# A minibinder for a helical face of a histidine kinase

The target is a histidine kinase from Flavobacteriia, possibly a single domain of the protein. The site is a largely helical surface where alanines, leucines and valines lie among polar and charged residues.

Target sequence: MNWKSQIETAFDAHLALCKNLQAEHPHYNWVGFYWMDSEARMLELGAYVGASTDHTRIPYGKGICGQVAESGEVFVVPDVSAQDNYLACSIETQSEIVVPIYKDGELIGQLDIDSHTKDAFSPADQAKLEAVCRAVADAL

Starting minibinder, 67 residues: SYIEHDGVKLTEEEAEKKFKESFAIFQYLKDKRIKNEGVTEKDLQLEKKMKTIALLLKVKLIFYEPQ

Folding the sequences together gives this model.
Amino acid sequence: MNWKSQIETAFDAHLALCKNLQAEHPHYNWVGFYWMDSEARMLELGAYVGASTDHTRIPYGKGICGQVAESGEVFVVPDVSAQDNYLACSIETQSEIVVPIYKDGELIGQLDIDSHTKDAFSPADQAKLEAVCRAVADAL
Amino acid sequence: SYIEHDGVKLTEEEAEKKFKESFAIFQYLKDKRIKNEGVTEKDLQLEKKMKTIALLLKVKLIFYEPQ
């Protein structure tokens, strides 16, 4: 199934969601979506809030987001300075979580959150953000 | 507390009212599609707005639920 049209239609909803997550959580400093371009094996930046980024397209396997594109598993990074395969969005970023988004068993994208605080993403945060990603997929 | 959408802040009560209104709209559009009737651009814009509100409310509930 190609979800590109539904994702494009939902852009404003995803932006509003990013704004609300950032507003409710002071250490969610960058909140954004990346969507799979499986034919090109690239992640495409969707709606986001936070610092401007040059990482509008990310190859599978590159950085934390690219690793999740390949594994399909959540990746919680308590300290980005400990990662060899890390794409720096901002010098201020200390920790990151990337949560995959599945629709009908297909990996279609991810929610990416950067924090200026180390170890910002607890197991409780992960569980809630996984529920958010299920809600995002269900709304498509 | 409130939900922000398109630069407009809605209280939880206002958002719940719009969410209930959205169910009627979703059912109306579902029935229209089942009957193979034309869905207008206005219908689609309204559906999109109500889907946004519904999603934001669901996310808010996720973060208020105990673990």

All structures and binding effects here are computed predictions, not laboratory measurements. Each round starts from the best design so far, and residues belong to the binder unless marked as the target's.

## The N-terminal edge and helix 2

Round 1 changes Y to F at position 2, and predicted binding holds level. Either ring only grazes target N20 and E24 from this loop, so the hydroxyl seems to matter little. Y2 stays.

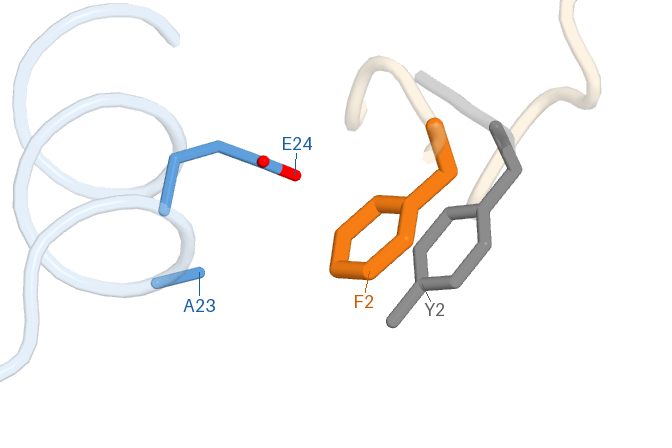
Y to F at position 2 near target A23 and E24, with the old side chain gray, the new one orange and target residues blue. Dashes in these pictures mark polar contacts in a single prediction; the text goes by what most predictions agree on, which may be fewer bonds.

Round 2 combines L to I at position 55 with I to Q at position 62, for a large predicted loss. In the starting helix 2, L55 rests against target L17, A135 and V136, and I62 against target K128, A131 and V132. The variant cannot be placed reliably. Altered branching or a polar amide on this greasy patch could be responsible, and both are dropped.

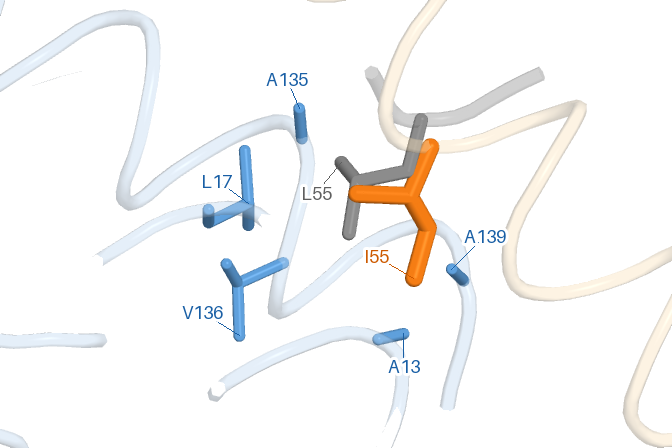
L to I at position 55, with target A13, L17, A135, V136 and A139.

In round 3, F to R at position 63 is predicted to improve binding greatly. The ring lay against target L21, H25, K128, L129 and V132, whereas arginine finds no lasting partner. The binder shifts, bringing helix 1 residues F23 and F26 onto target D138 and A139, respectively, and K30 near the like-charged target K103. E4 loses its backbone hydrogen bond to target N20, and K48 its salt bridge to target D12. The gain may come from the new pose more than from arginine itself. R63 is carried forward.

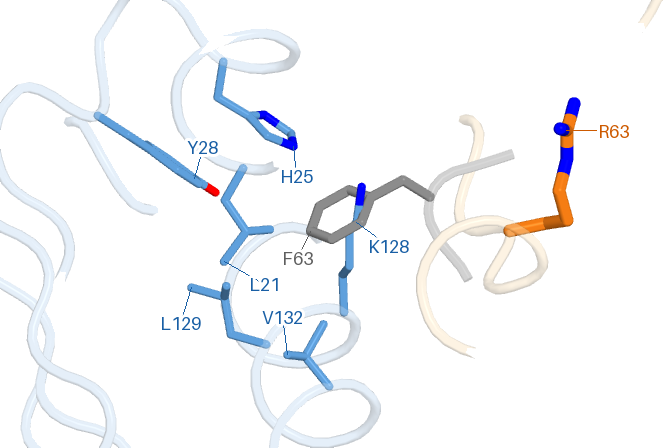
F to R at position 63, with target L21, H25, K128 and V132.

Round 4, H to L at position 5, brings a large predicted loss. H5, in strand 1, has no stable hold on the target, so contacts do not explain why the variant lacks a dependable pose. H5 remains.

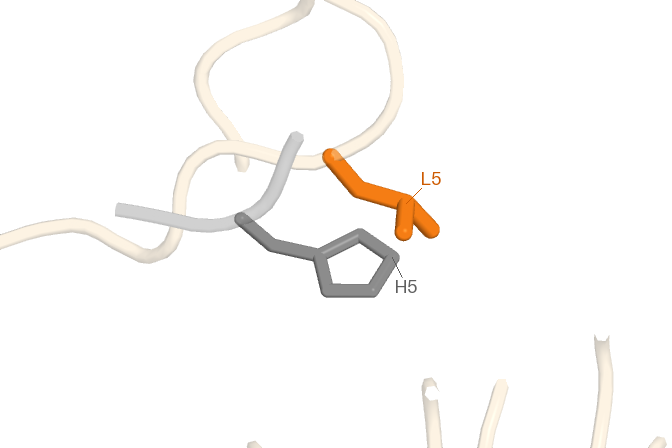
H to L at position 5, with the variant laid onto the earlier pose.

## Along the two helices

Round 5 pairs K to T at position 51 with P to M at position 66 and yields a predicted gain. K51 hydrogen-bonded to target T9 and the backbone of target Q6; the shorter threonine sits against target A13. M66 reaches target A127 and K128, where proline had no regular contact. The pose moves again, bringing R33 to target S5 and T9 and I34 to target Q6, while K30 leaves target K103. Neither replacement can be credited alone, and both are kept.

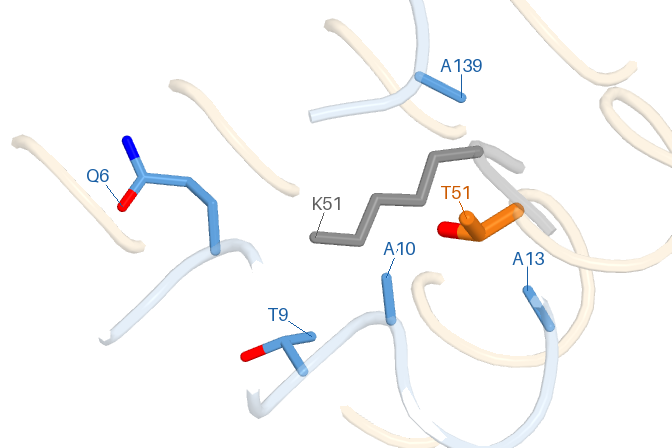
K to T at position 51, with target Q6, T9, A10 and A13.

Round 6 repeats Y to F at position 2, with no appreciable predicted change. Neither residue engages the target consistently in this pose, and Y2 stays.

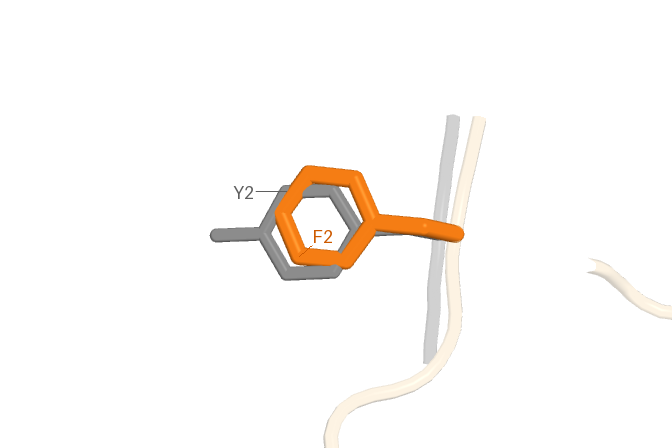
Y to F at position 2, with no target residue close enough to draw.

Round 7 makes R to Q at position 33 and T to V at position 52, which together are predicted to impair binding severely. Glutamine gives up arginine's hydrogen bond to target S5 and its packing against target T9. Valine keeps threonine's contact with target A13 and adds target D12, but has no hydroxyl to offer. Either replacement could be costly, and neither is retained.

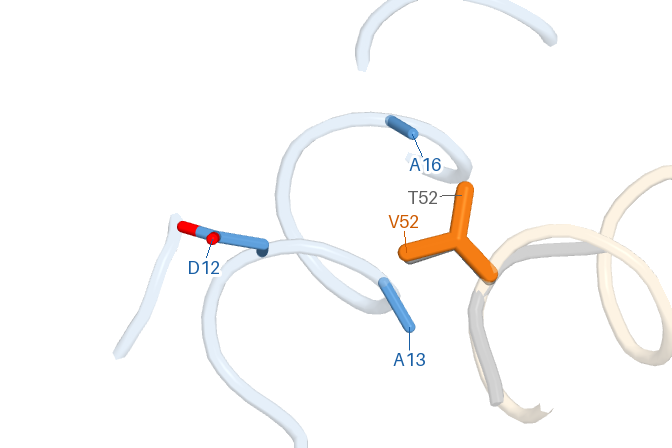
T to V at position 52, with target D12, A13 and A16.

In round 8, T to V at position 51 and L to Y at position 55 give a large predicted loss. Both original residues touch target A13, and L55 also meets target L17, A135 and V136. No credible pose emerges. Tyrosine may be too bulky here, though its effect is not isolated. The pair is discarded.

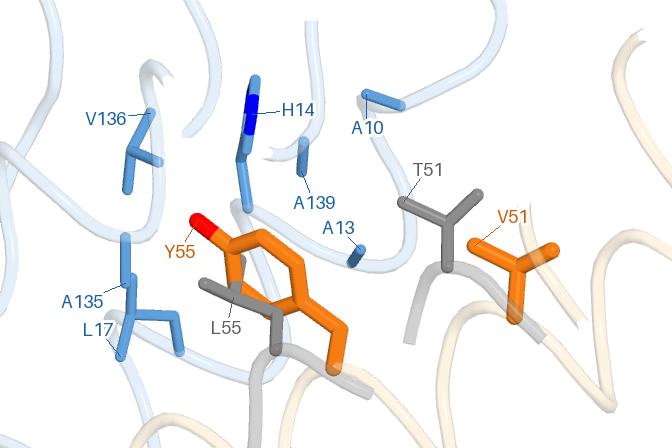
L to Y at position 55 and T to V at position 51, with target A10, A13, L17 and V136.

Round 9 changes I to F at position 62, and the predicted loss is large. Isoleucine touches target A131 and V132; the ring keeps only the former, and M66 parts from target K128. Hydrophobicity alone is apparently not enough here, and I62 stays.

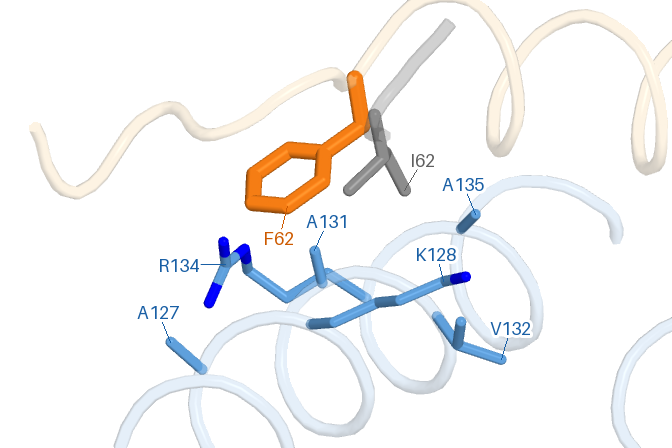
I to F at position 62, with target K128, A131, V132 and A135.

Round 10 joins F to I at position 26 with L to F at position 56 and is predicted to impair binding sharply. F26 covered target A139 and L140, but isoleucine merely brushes the alanine. Position 56 moves from target A16 and L17 to the polar target N20, and R33 and I34 lose their contacts. Helix 1 may be less well seated, through either replacement. Both are dropped.

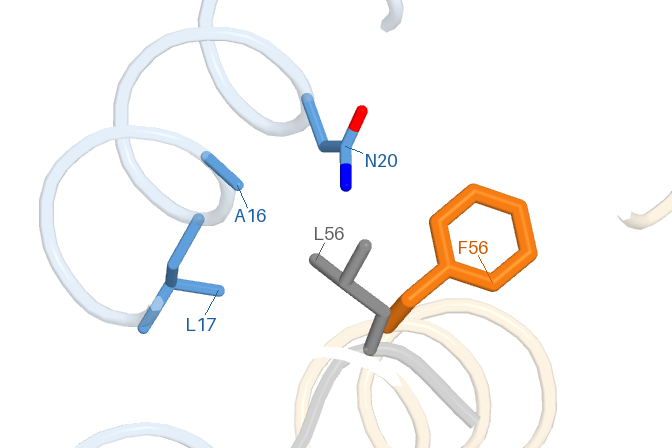
L to F at position 56, with target A16, L17 and N20.

Round 11, T to Q at position 51, leaves predicted binding about the same. Glutamine retains target A13, adds target A10 and hydrogen-bonds to the backbone of target A139. Losses elsewhere, including F26 against target L140 and the bond from R33 to target S5, may cancel these additions. T51 stays.

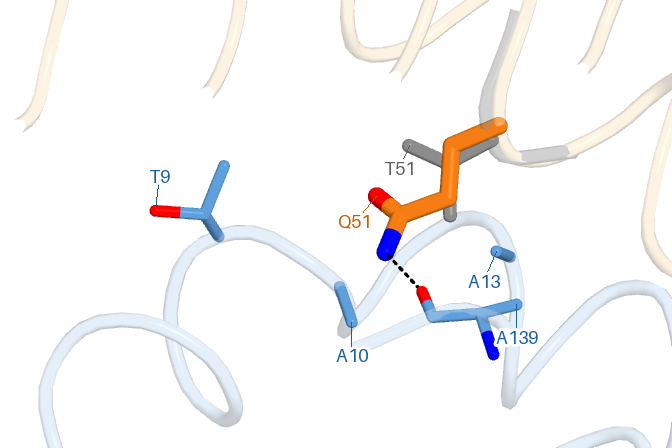
T to Q at position 51, with target T9, A10, A13 and A139.

In round 12, R to F at position 63 is predicted to improve binding. Arginine by now forms a salt bridge with target E24; phenylalanine trades it for packing against target L21, H25, K128 and V132. This undoes round 3, yet helix 1 stays engaged. Perhaps the replacements from round 5 now support that pose, letting burial of the ring pay off. F63 joins T51 and M66 in the best design so far.

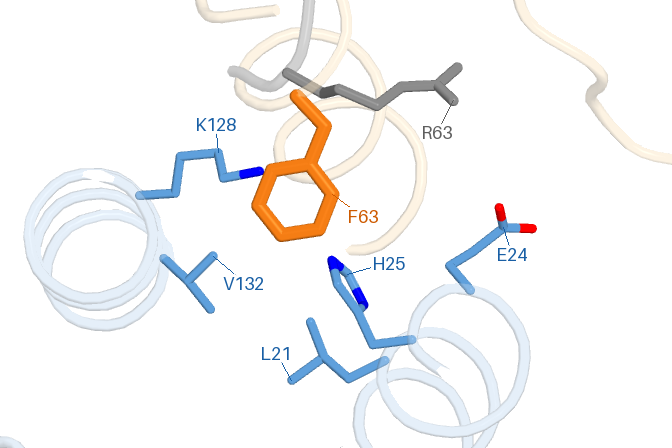
R to F at position 63, with target L21, E24, H25, K128 and V132.

## Facing the target's N-terminal helix

Round 13 changes R to D at position 33, at a large predicted loss. Arginine reached target S5 and T9, while the variant has no trustworthy pose. Shorter reach or reversed charge may be the cause, since losing the hydrogen bond was tolerated in round 11. R33 remains.

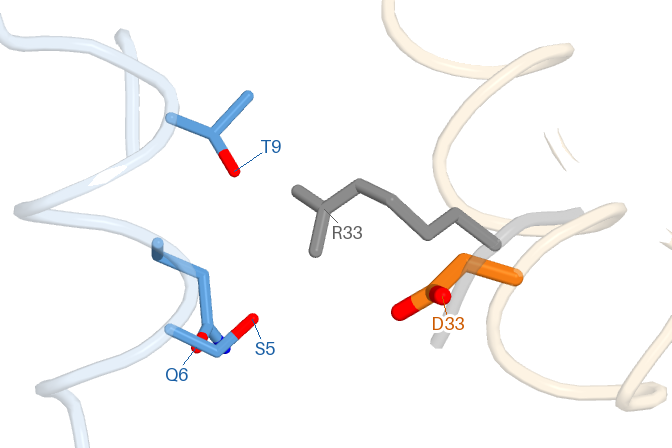
R to D at position 33, laid onto the earlier pose, with target S5, Q6 and T9.

Round 14 combines R to Y at position 33 with L to I at position 55 and is predicted to impair binding heavily. It alters both the contact with target S5 and T9 and the packing around target L17, and the binder's placement becomes uncertain. Isoleucine at 55 also appeared in round 2, which makes it suspect without isolating it. Neither replacement is kept.

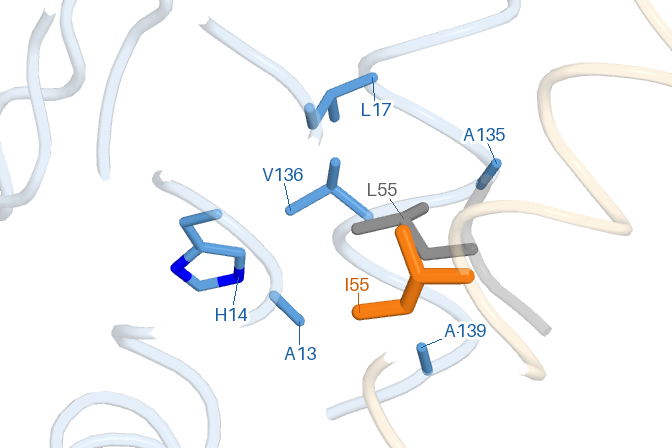
L to I at position 55, with target A13, L17, A135 and V136.

With T to Y at position 51, round 15 shows a predicted loss. The ring extends beyond target A13 to target A10 and A139. F23 and K30 gain contacts with target A139, but F23 leaves target D138, and F26 and K30 no longer rest on target L140. The added bulk seems to displace helix 1, and T51 stays.

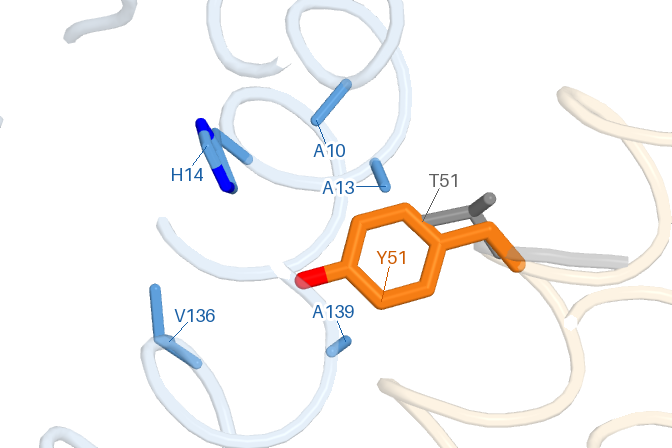
T to Y at position 51, with target A10, A13, H14 and A139.

Round 16, L to F at position 55, is predicted to impair binding greatly. Leucine nestles among target A13, L17, A135 and V136, whereas the variant finds no convincing pose. This lone replacement suggests the space is too tight for a ring, consistent with round 8. L55 remains.

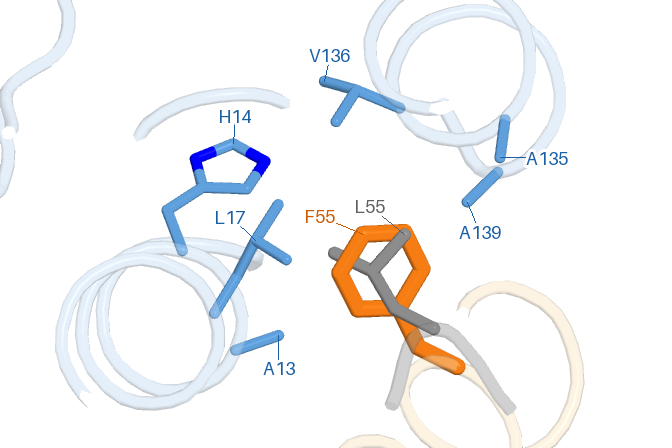
L to F at position 55, with target A13, L17, A135 and V136.

Round 17 pairs D to E at position 6 with T to Q at position 51, and predicted binding is essentially unchanged. Neither acid at loop position 6 holds on to the target. Glutamine again adds target A10 and the backbone of target A139, while R33 again loses its bond to target S5. Neither replacement is adopted.

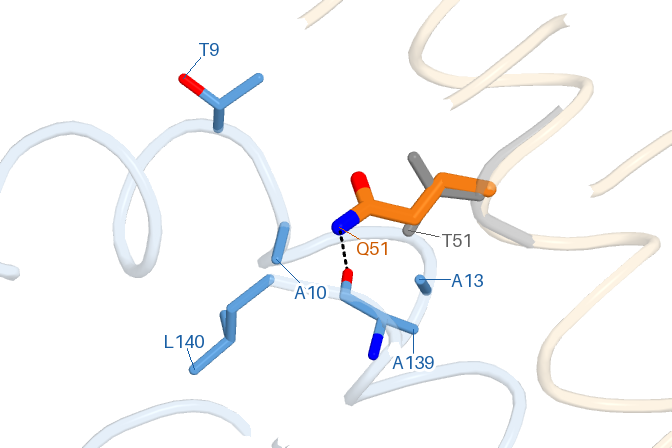
T to Q at position 51, with target A10, A13, A139 and L140.

In round 18, L to V at position 44 is predicted to be neutral. Leucine only skims target T9, so the shorter valine probably sacrifices little by losing touch. L44 stays.

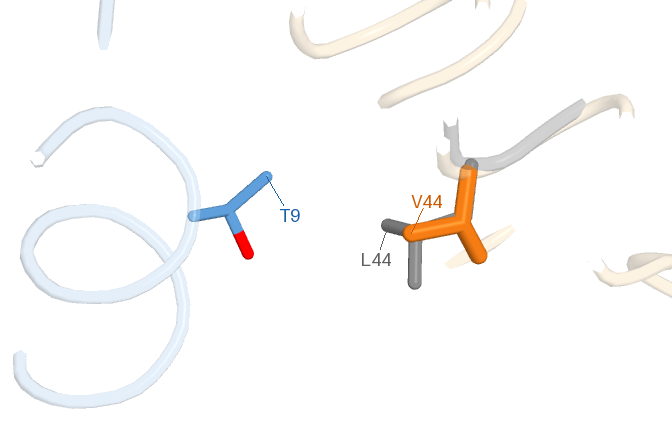
L to V at position 44, with target T9.

## The whole interface

The best design overall comes from round 12. It differs from the start only by K to T at position 51 and P to M at position 66, with a confidently modelled interface and a large predicted gain in binding.

Final sequence: SYIEHDGVKLTEEEAEKKFKESFAIFQYLKDKRIKNEGVTEKDLQLEKKMTTIALLLKVKLIFYEMQ

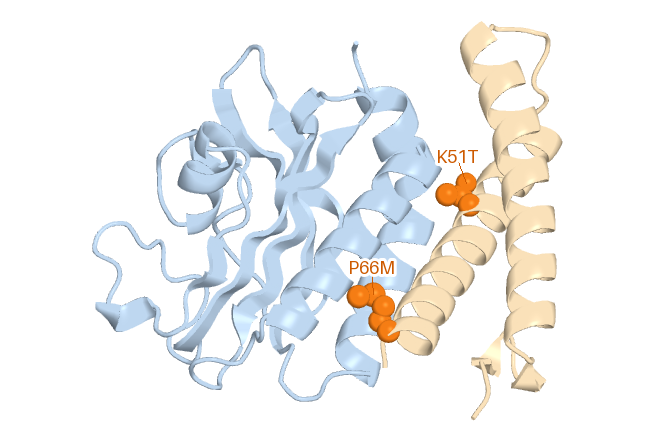
The final complex, with the target pale blue, the binder pale orange and side chains that differ from the start as orange spheres.

The predictions favor a closely fitted hydrophobic stripe on helix 2. Leucine at 55 sits between the target helices, V59 meets target L17 and V132, and an aliphatic isoleucine at 62 covers target A131. In the final pose, phenylalanine suits position 63 beside target L21 and H25, and methionine at 66 extends the stripe to target A127 and K128. Threonines at 51 and 52 lie against target A13, with glutamine an equal alternative at 51.

On helix 1, the favored design sets aromatic F23 and F26 against target D138 to L140, bonds K30 to the backbone of target L140, and reaches target S5 and T9 with a long arginine at 33. The conservative replacements tried at 2, 6 and 44 make little difference. The predictions argue against aromatic rings at 51, 55 and 62, aspartate at 33, and new contacts that come at the expense of those on helix 1.